Designing a minibinder against a bacterial chemotaxis protein

The target is a bacterial chemotaxis protein histidine kinase-like protein, or possibly one domain of it.

Target sequence: MAEEKQNSASGPQKPSMPASSPGQNGTILLVDDDHFLLDMYSMKFMQKGFAVEACQSTADALTVLRGGLKPAAILFDIVMPGDDGFSFLSRVKEEKLAEGAKTIALTNQSNDGDKVQAEKLGVDKYVVKASMIPSEVVTMTMEAIGKK

Starting minibinder: GMSFKEVLRELMENVFAYGSKELIRLAREYGVTEEELKELKMYYVLEEPEEYERFLDKLEEKARQ

Co-folded model of the target and the binder:
Amino acid sequence: MAEEKQNSASGPQKPSMPASSPGQNGTILLVDDDHFLLDMYSMKFMQKGFAVEACQSTADALTVLRGGLKPAAILFDIVMPGDDGFSFLSRVKEEKLAEGAKTIALTNQSNDGDKVQAEKLGVDKYVVKASMIPSEVVTMTMEAIGKK
Amino acid sequence: GMSFKEVLRELMENVFAYGSKELIRLAREYGVTEEELKELKMYYVLEEPEEYERFLDKLEEKARQ
Repeated sequence: MAEEKQNSASGPQKPSMPASSPGQNGTILLVDDDHFLLDMYSMKFMQKGFAVEACQSTADALTVLRGGLKPAAILFDIVMPGDDGFSFLSRVKEEKLAEGAKTIALTNQSNDGDKVQAEKLGVDKYVVKASMIPSEVVTMTMEAIGKK
Repeated sequence: GMSFKEVLRELMENVFAYGSKELIRLAREYGVTEEELKELKMYYVLEEPEEYERFLDKLEEKARQ
């Protein structure tokens, strides 16, 4: 018997999500090792009509992309345990995964080396986490992909 | 200094900048359950300010008992 990954809880602890249908604006791939932050981003993107694929590691994100996910945008943390986001993005580009997706790099602090690396890899947006709140990151992402 | 409610608000509203570790440690220290923390997060993220403030008050009252 194949193991199901469905959330089958009979009584979710959270308030009702907005009535909008998830995924109508496309799919967002989120890559960050902090589950609390992934959940915050996921809630906000879903409120704006996106489906969300949230991954706590670059390995998981690559698995999902190799399985055929075609996200509208990839938001990835540059610094994660065991790997880094630029190496992840290099692999995505090399394997021609998620072509057409907007790429948004998230960092805890800005430095010239990371900005140069982001430019070299063609990152669409480079965000210092301390400078934005989740709603601002979502708005910026929507602008990058051409949504309101 | 800052009250429990004020510290909780500060950590929740800056969790993006600082990560979640200190928020979770504070919650555990003062008996805020995982379910309660998820509810507070939801009110904050979904921009429900009246519910957010009422829930902060509720958590502070609980923590004093």

Every structure and every effect on binding described here is a computational prediction, not a measurement.

What happens if the binder takes the mutations F16->L, A17->L, L37->Y and Y43->R? The modelled interaction gets much weaker. In the starting binder, F16 on helix 1 nestles among target L37, Y41, K129, M132, P134 and V137, while A17 meets target A130. The variant cannot be placed reliably on the target, perhaps because leucine underfills the first site and crowds the second. The starting sequence remains the working design.

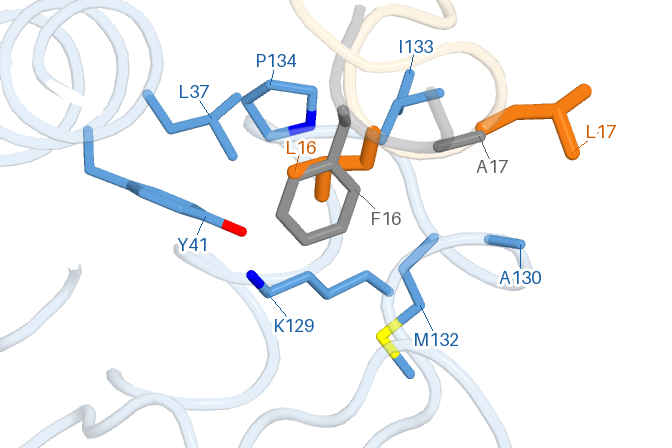
Binder F16->L and A17->L, with old side chains in gray, new ones in orange, and target residues including L37, Y41, A130 and P134 in blue. Dashes in these pictures mark polar contacts in a single prediction; the discussion ignores those that don't recur across predictions.

How does the binder fare with A17->I, K41->I and Y44->F? This set is predicted to impair binding. On binder helix 3, K41 forms a salt bridge with target D39 and lies along target F36, M40 and M43, while Y44 touches target M40. The variant loses a charge and a hydroxyl and gains bulk at position 17, but its placement is too uncertain to show which matters.

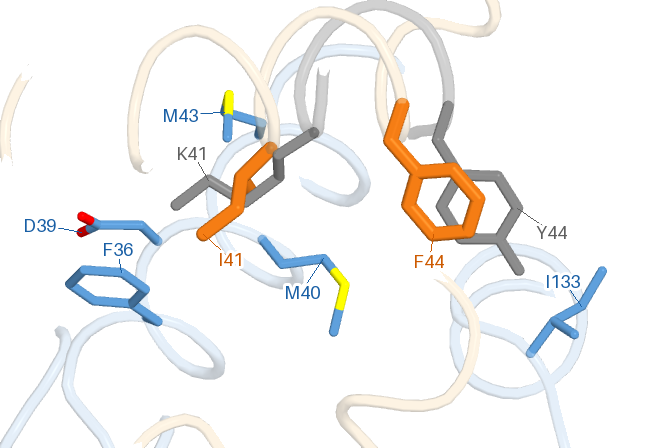
Binder K41->I and Y44->F beside target F36, D39, M40 and M43.

What about V15->G, K41->L and M42->R? Together they are predicted to be deleterious. Binder V15 rests against target F36, L37 and M40, and binder M42 against target M43. No dependable complex emerges for the variant. Glycine removes the side chain at position 15 and tends to loosen helices, which could contribute.

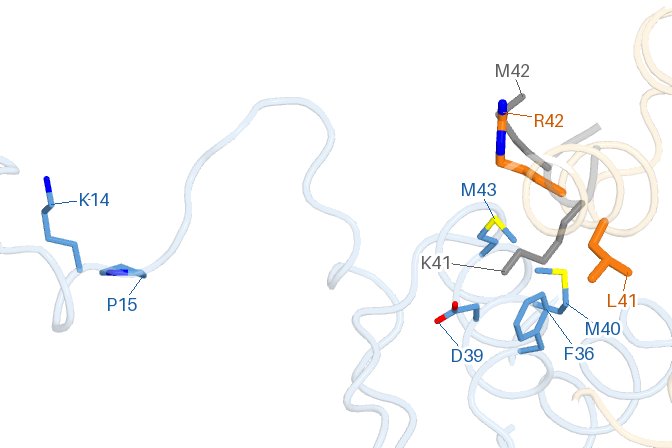
Binder K41->L and M42->R with target F36, D39, M40 and M43.

Suppose K41->I and M42->R come with L8->F instead: what follows? The modelled interaction gets weaker. Binder L8 has no consistent contact with the target, whereas the other two positions face target D39 and M43. Without a clear binding mode, an effect on the binder's own fold cannot be separated from one at the interface.

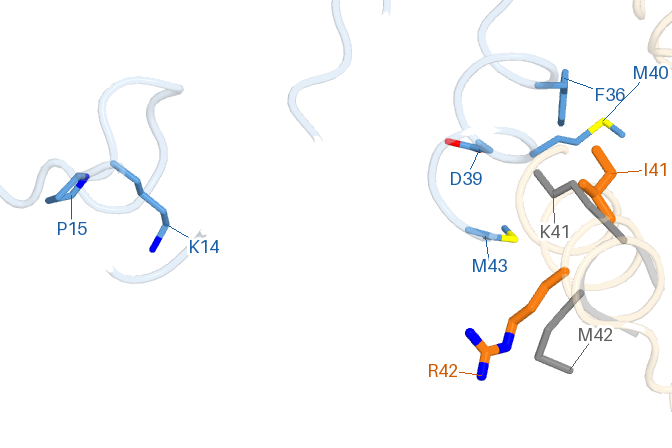
Binder K41->I and M42->R near target F36, D39, M40 and M43.

What is the effect of V15->N, S20->Y and M42->R? They are predicted to impair binding severely, and the variant finds no well-defined position. Binder S20, on helix 2, touches target F36 and hydrogen-bonds to target D34, including through the backbone. Tyrosine may be too large for that close approach, and asparagine at position 15 would put a polar amide against a greasy surface.

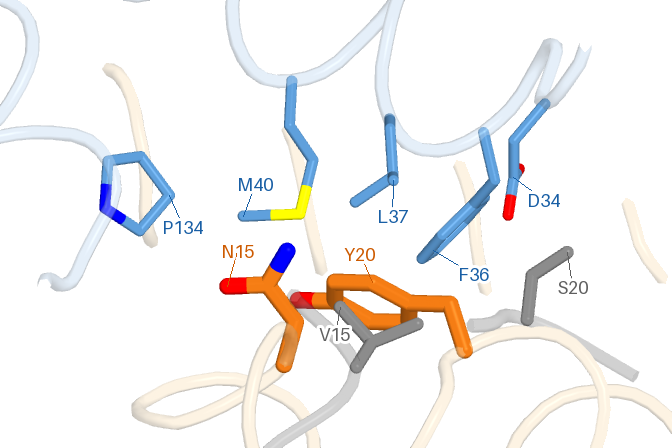
Binder S20->Y and V15->N with target D34, F36, L37 and M40.

Do V15->M, F16->S and E35->N help or hurt? The prediction is strongly deleterious. Binder E35 makes no regular target contact, but V15 and F16 jointly cover the hydrophobic patch around target L37. The new contacts are uncertain, although a small, polar serine seems a poor substitute for the phenyl ring.

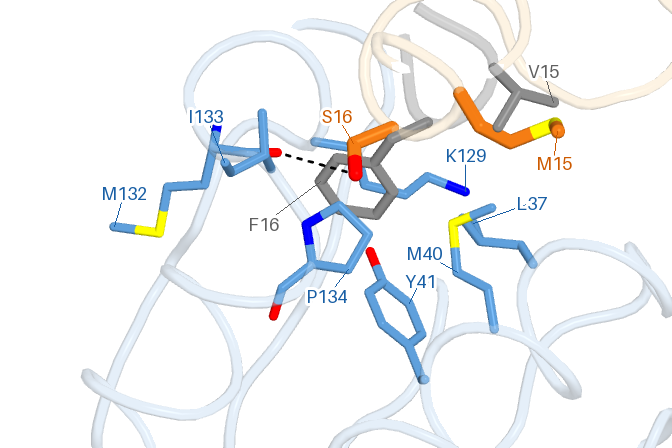
Binder F16->S and V15->M among target L37, M40, Y41 and P134.

Where do L23->K, K41->N and M42->R lead? They give a far weaker modelled interaction, with no trustworthy arrangement of the two proteins. Binder L23 and K41 both touch target F36, and binder M42 touches target M43. Placing charged or polar groups at all three sites at once may suit this nonpolar surface badly.

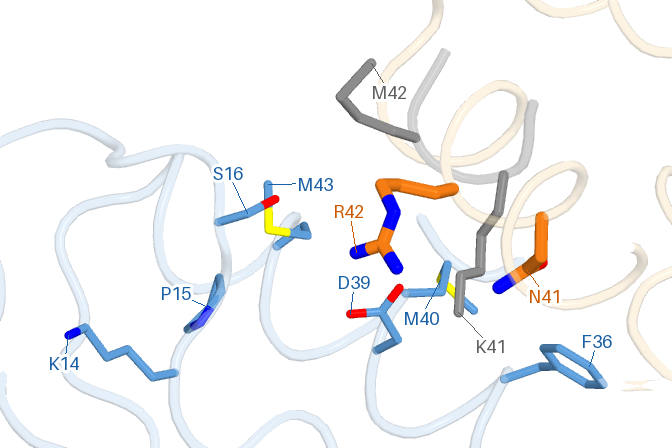
Binder K41->N and M42->R alongside target F36, D39, M40 and M43.

How about F16->K, G19->N and L23->W? This variant is predicted to be highly deleterious, and where it would sit is unclear. Lysine would bring a charge into the largely hydrophobic site of binder F16, a plausible cost. Binder G19, in a loop that grazes target D34, also gives up its flexibility, while position 23 grows bulkier beside target F36.

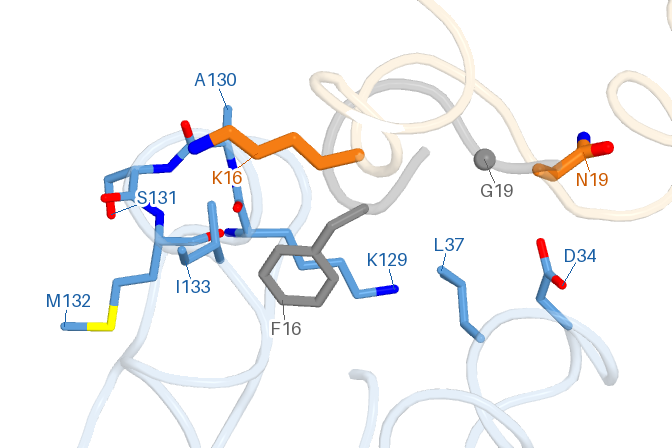
Binder F16->K and G19->N, overlaid on the working design's pose, with target D34, L37, K129 and M132.

What comes of V7->K, V15->I, Y18->E and L46->F? The combination is predicted to improve binding and becomes the working design. Binder L46 only brushes the target, but F46 settles against target M43 and Q47. Binder I15 keeps valine's partners, target F36, L37 and M40, with an extra carbon. Positions 7 and 18 stay out of regular contact, and binder F16 loses touch with target K129. Fuller packing at 15 and 46 is a reasonable explanation, though neither is tested alone.

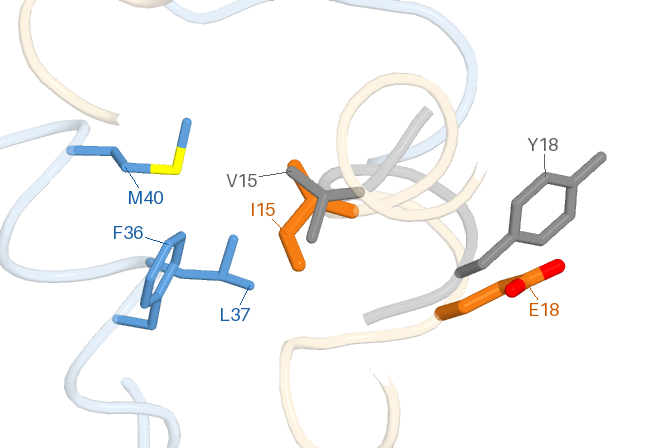
Binder V15->I and Y18->E with target F36, L37 and M40.

On this background, what do L23->H, M42->R and F55->Y do? The modelled interaction gets much weaker. Binder L23 and M42 lean on target F36 and M43 respectively, while F55, on binder helix 4, has no lasting target contact. All three become more polar, but the variant has no reliable placement and the contacts leave the cause open.

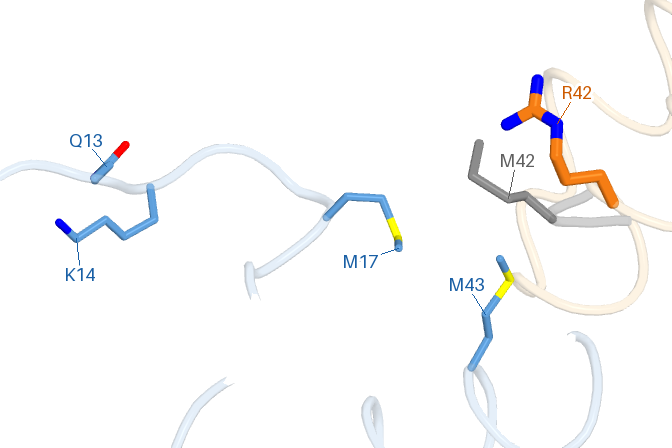
Binder M42->R with target Q13, K14, M17 and M43.

What if the binder receives I15->Y, F16->W, A17->V and E47->D? Binding is predicted to be greatly impaired, with no settled geometry. Three neighboring residues on binder helix 1 grow together, possibly overfilling the space against target F36, L37, Y41 and A130. Aspartate also shortens binder E47, which in the working design hydrogen-bonds to target S135.

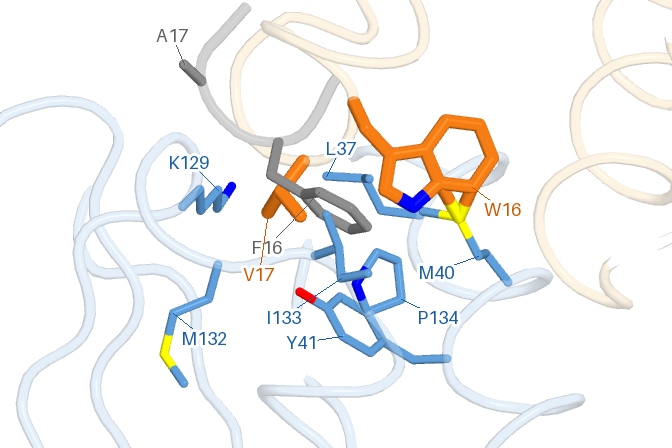
Binder F16->W and A17->V beside target L37, M40, Y41 and P134.

How do F16->D, I24->W and K41->I turn out? They are predicted to be very deleterious. Binder F16 lies against target L37, M40, Y41 and P134, where burying a carboxylate would probably be expensive. The variant yields no credible complex, so the bulky tryptophan and the removal of binder K41's charge remain possible contributors.

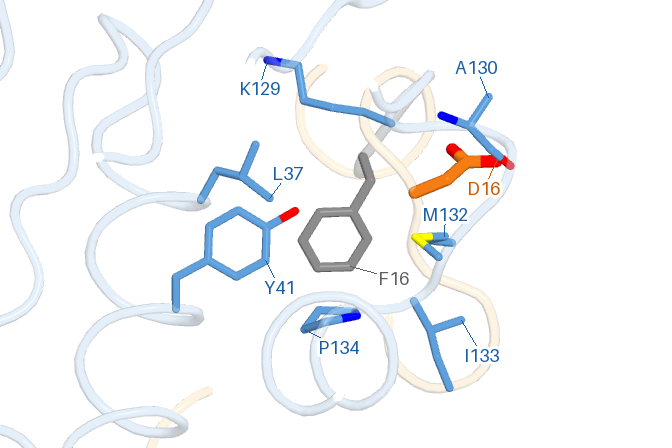
Binder F16->D amid target L37, Y41, K129 and P134.

What should we expect from L26->E, K41->G and M42->R? The modelled interaction gets stronger, and all three mutations are carried forward. Binder G41 only skims target M40, but binder K38 takes over the salt bridge to target D39, which may compensate. Binder R42 keeps methionine's contact with target M43, presumably through its long aliphatic stem, and E26 stays off the interface. Binder I15 and Y44 lose contact with target M40, and binder V45 its packing against target K44, so the contacts do not fully explain the gain. M42->R also appears in several rejected variants, a reminder that a group's outcome says little about each member.

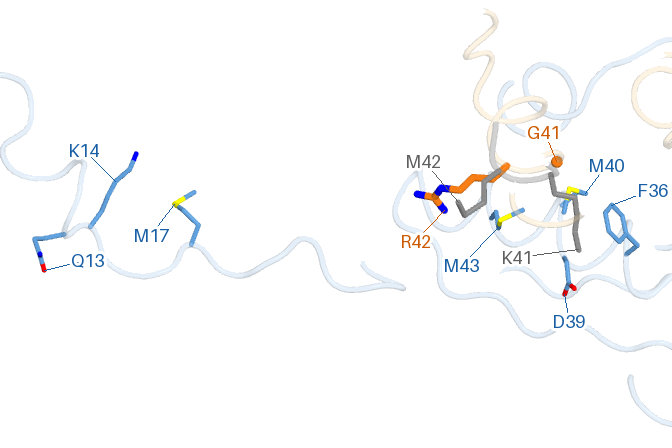
Binder K41->G and M42->R with target F36, D39, M40 and M43.

What do F16->M, V45->Y, F46->L and E47->Y bring? A large impairment of binding is predicted, and the variant's position is unresolved. Binder V45 fits against target M40 and P134 and makes a backbone hydrogen bond to target K44. Tyrosine might crowd that spot just as methionine removes the ring from binder position 16.

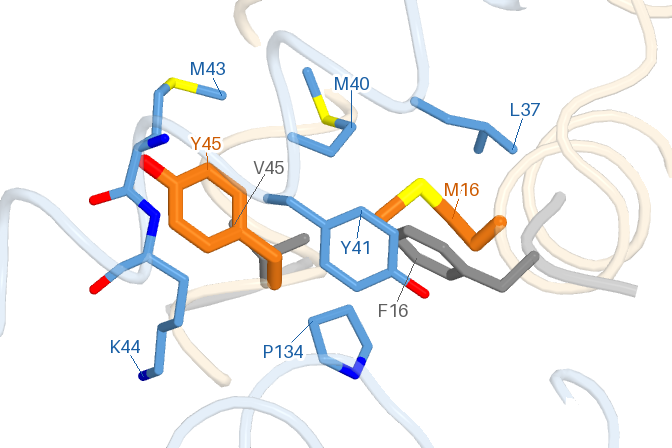
Binder F16->M and V45->Y, superimposed on the working design's pose, with target L37, M40, K44 and P134.

And if F46->L is combined with E47->D and D57->R? The result is predicted to be about neutral, so the working design is kept. Binder L46 retains contact with target M43 and Q47 and adds a backbone hydrogen bond to the latter. Binder D47 swaps the hydrogen bond to target S135 for a salt bridge with target K44, and R57 finds no regular target partner. Binder M12 and L23 lose target F36, so gains and losses may cancel.

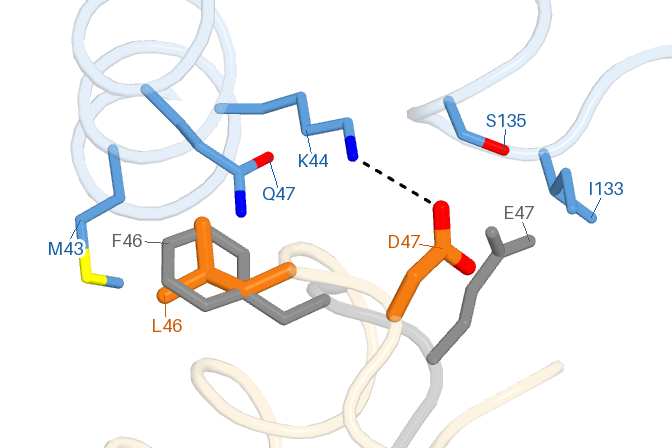
Binder F46->L and E47->D near target M43, K44, Q47 and S135.

How does the design respond to S20->N, R42->S and V45->W? Its modelled interaction becomes far weaker, without a definite binding mode. Asparagine may not reproduce serine's hydrogen bonds to target D34, serine offers target M43 less surface than arginine, and tryptophan may be too big beside target M40 and P134.

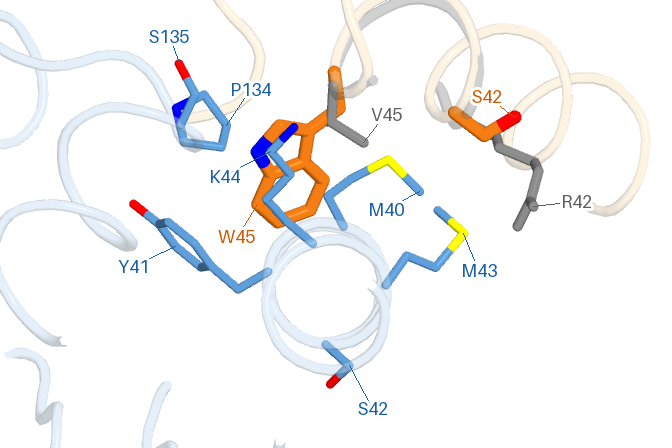
Binder V45->W and R42->S, laid over the working design's pose, with target M40, M43, K44 and P134.

What results from A17->G, I24->L and R42->A? These are predicted to be strongly deleterious. The binder shifts, and G17 only grazes target N108, K129 and A130, where alanine sits firmly against A130. Binder A42 still reaches target M43, and position 24 trades a faint contact with target H35 for one with F36. Binder E34 picks up target H35, but binder S20 loses its backbone hydrogen bond to target D34 and its contact with target F36. Loosening these anchors may explain the decline.

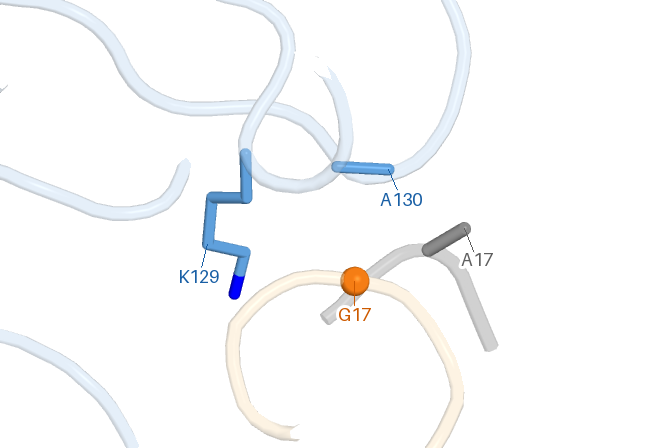
Binder A17->G next to target K129 and A130.

What happens with L8->M, L23->H and K62->R? The set is predicted to be beneficial and joins the working design. Binder H23 gives up leucine's contact with target F36, and positions 8 and 62 have no stable target contact before or after. Elsewhere, binder K38, Y44 and E47 gain packing against target M40, P134 and S135 respectively, while binder M12, I15 and V45 lose it against target F36, L37 and M40. The benefit may be indirect, as the contacts do not clearly account for it.

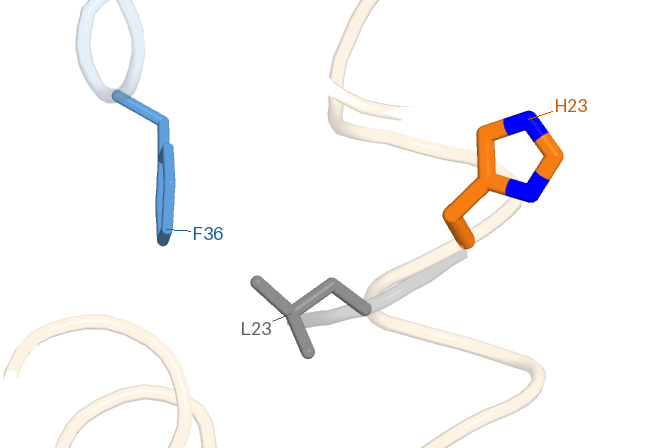
Binder L23->H with target F36.

How do A17->F, G19->K, S20->Y and Y44->R fare? They are predicted to impair binding sharply and are not kept. The variant cannot be positioned with any certainty. Large rings replace the small binder residues that approach target A130 and D34, suggesting crowding, and a charged side chain replaces the tyrosine resting on target P134.

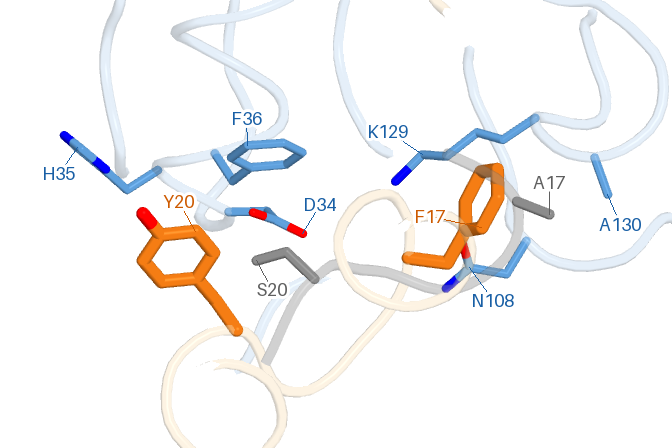
Binder S20->Y and A17->F with target D34, F36, K129 and A130.

The best design overall carries V7->K, L8->M, V15->I, Y18->E, L23->H, L26->E, K41->G, M42->R, L46->F and K62->R. Its modelled interaction is far stronger than that of the start, and its interface is predicted with confidence.

Final sequence: GMSFKEKMRELMENIFAEGSKEHIREAREYGVTEEELKELGRYYVFEEPEEYERFLDKLEERARQ

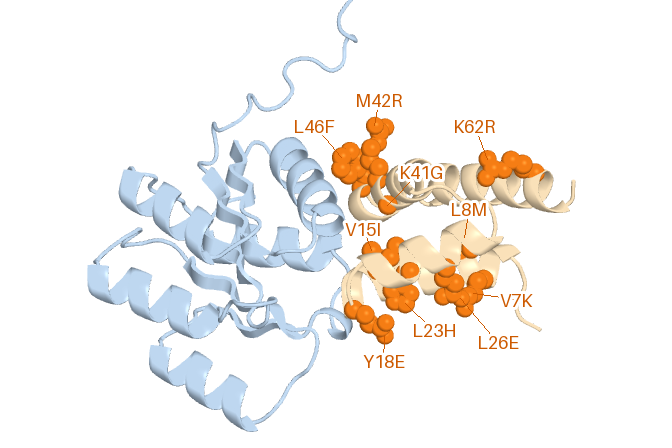
The whole final complex, with the target in pale blue, the binder in pale orange and side chains that differ from the start as orange spheres.

The predictions favor a binder that covers the target's hydrophobic surface with closely fitting side chains. On binder helix 1, that means phenylalanine at 16 against target L37, M40 and P134, isoleucine or valine at 15 against target F36, and alanine at 17 against target A130. Serine at binder position 20 supplies the hydrogen bonds to target D34, while binder I24 and L37 help enclose target F36.

Along binder helix 3, the predictions favor a lysine paired with target D39, supplied by K38 once position 41 is glycine, and a long side chain at 42, arginine or methionine, against target M43. Binder Y44 and a compact V45 meet target P134, with V45 also hydrogen-bonding through the backbone to target K44. Phenylalanine or leucine at 46 covers target M43 and Q47, and an acidic residue at 47 reaches target S135 or K44.

The predictions disfavor variants that replace binder F16, A17 or S20, put glycine, asparagine, methionine or tyrosine at 15, or place a large aromatic at 45. Because every variant combines several mutations, these preferences are inferences from recurring patterns, and the same mutation can appear in both stronger and weaker modelled complexes.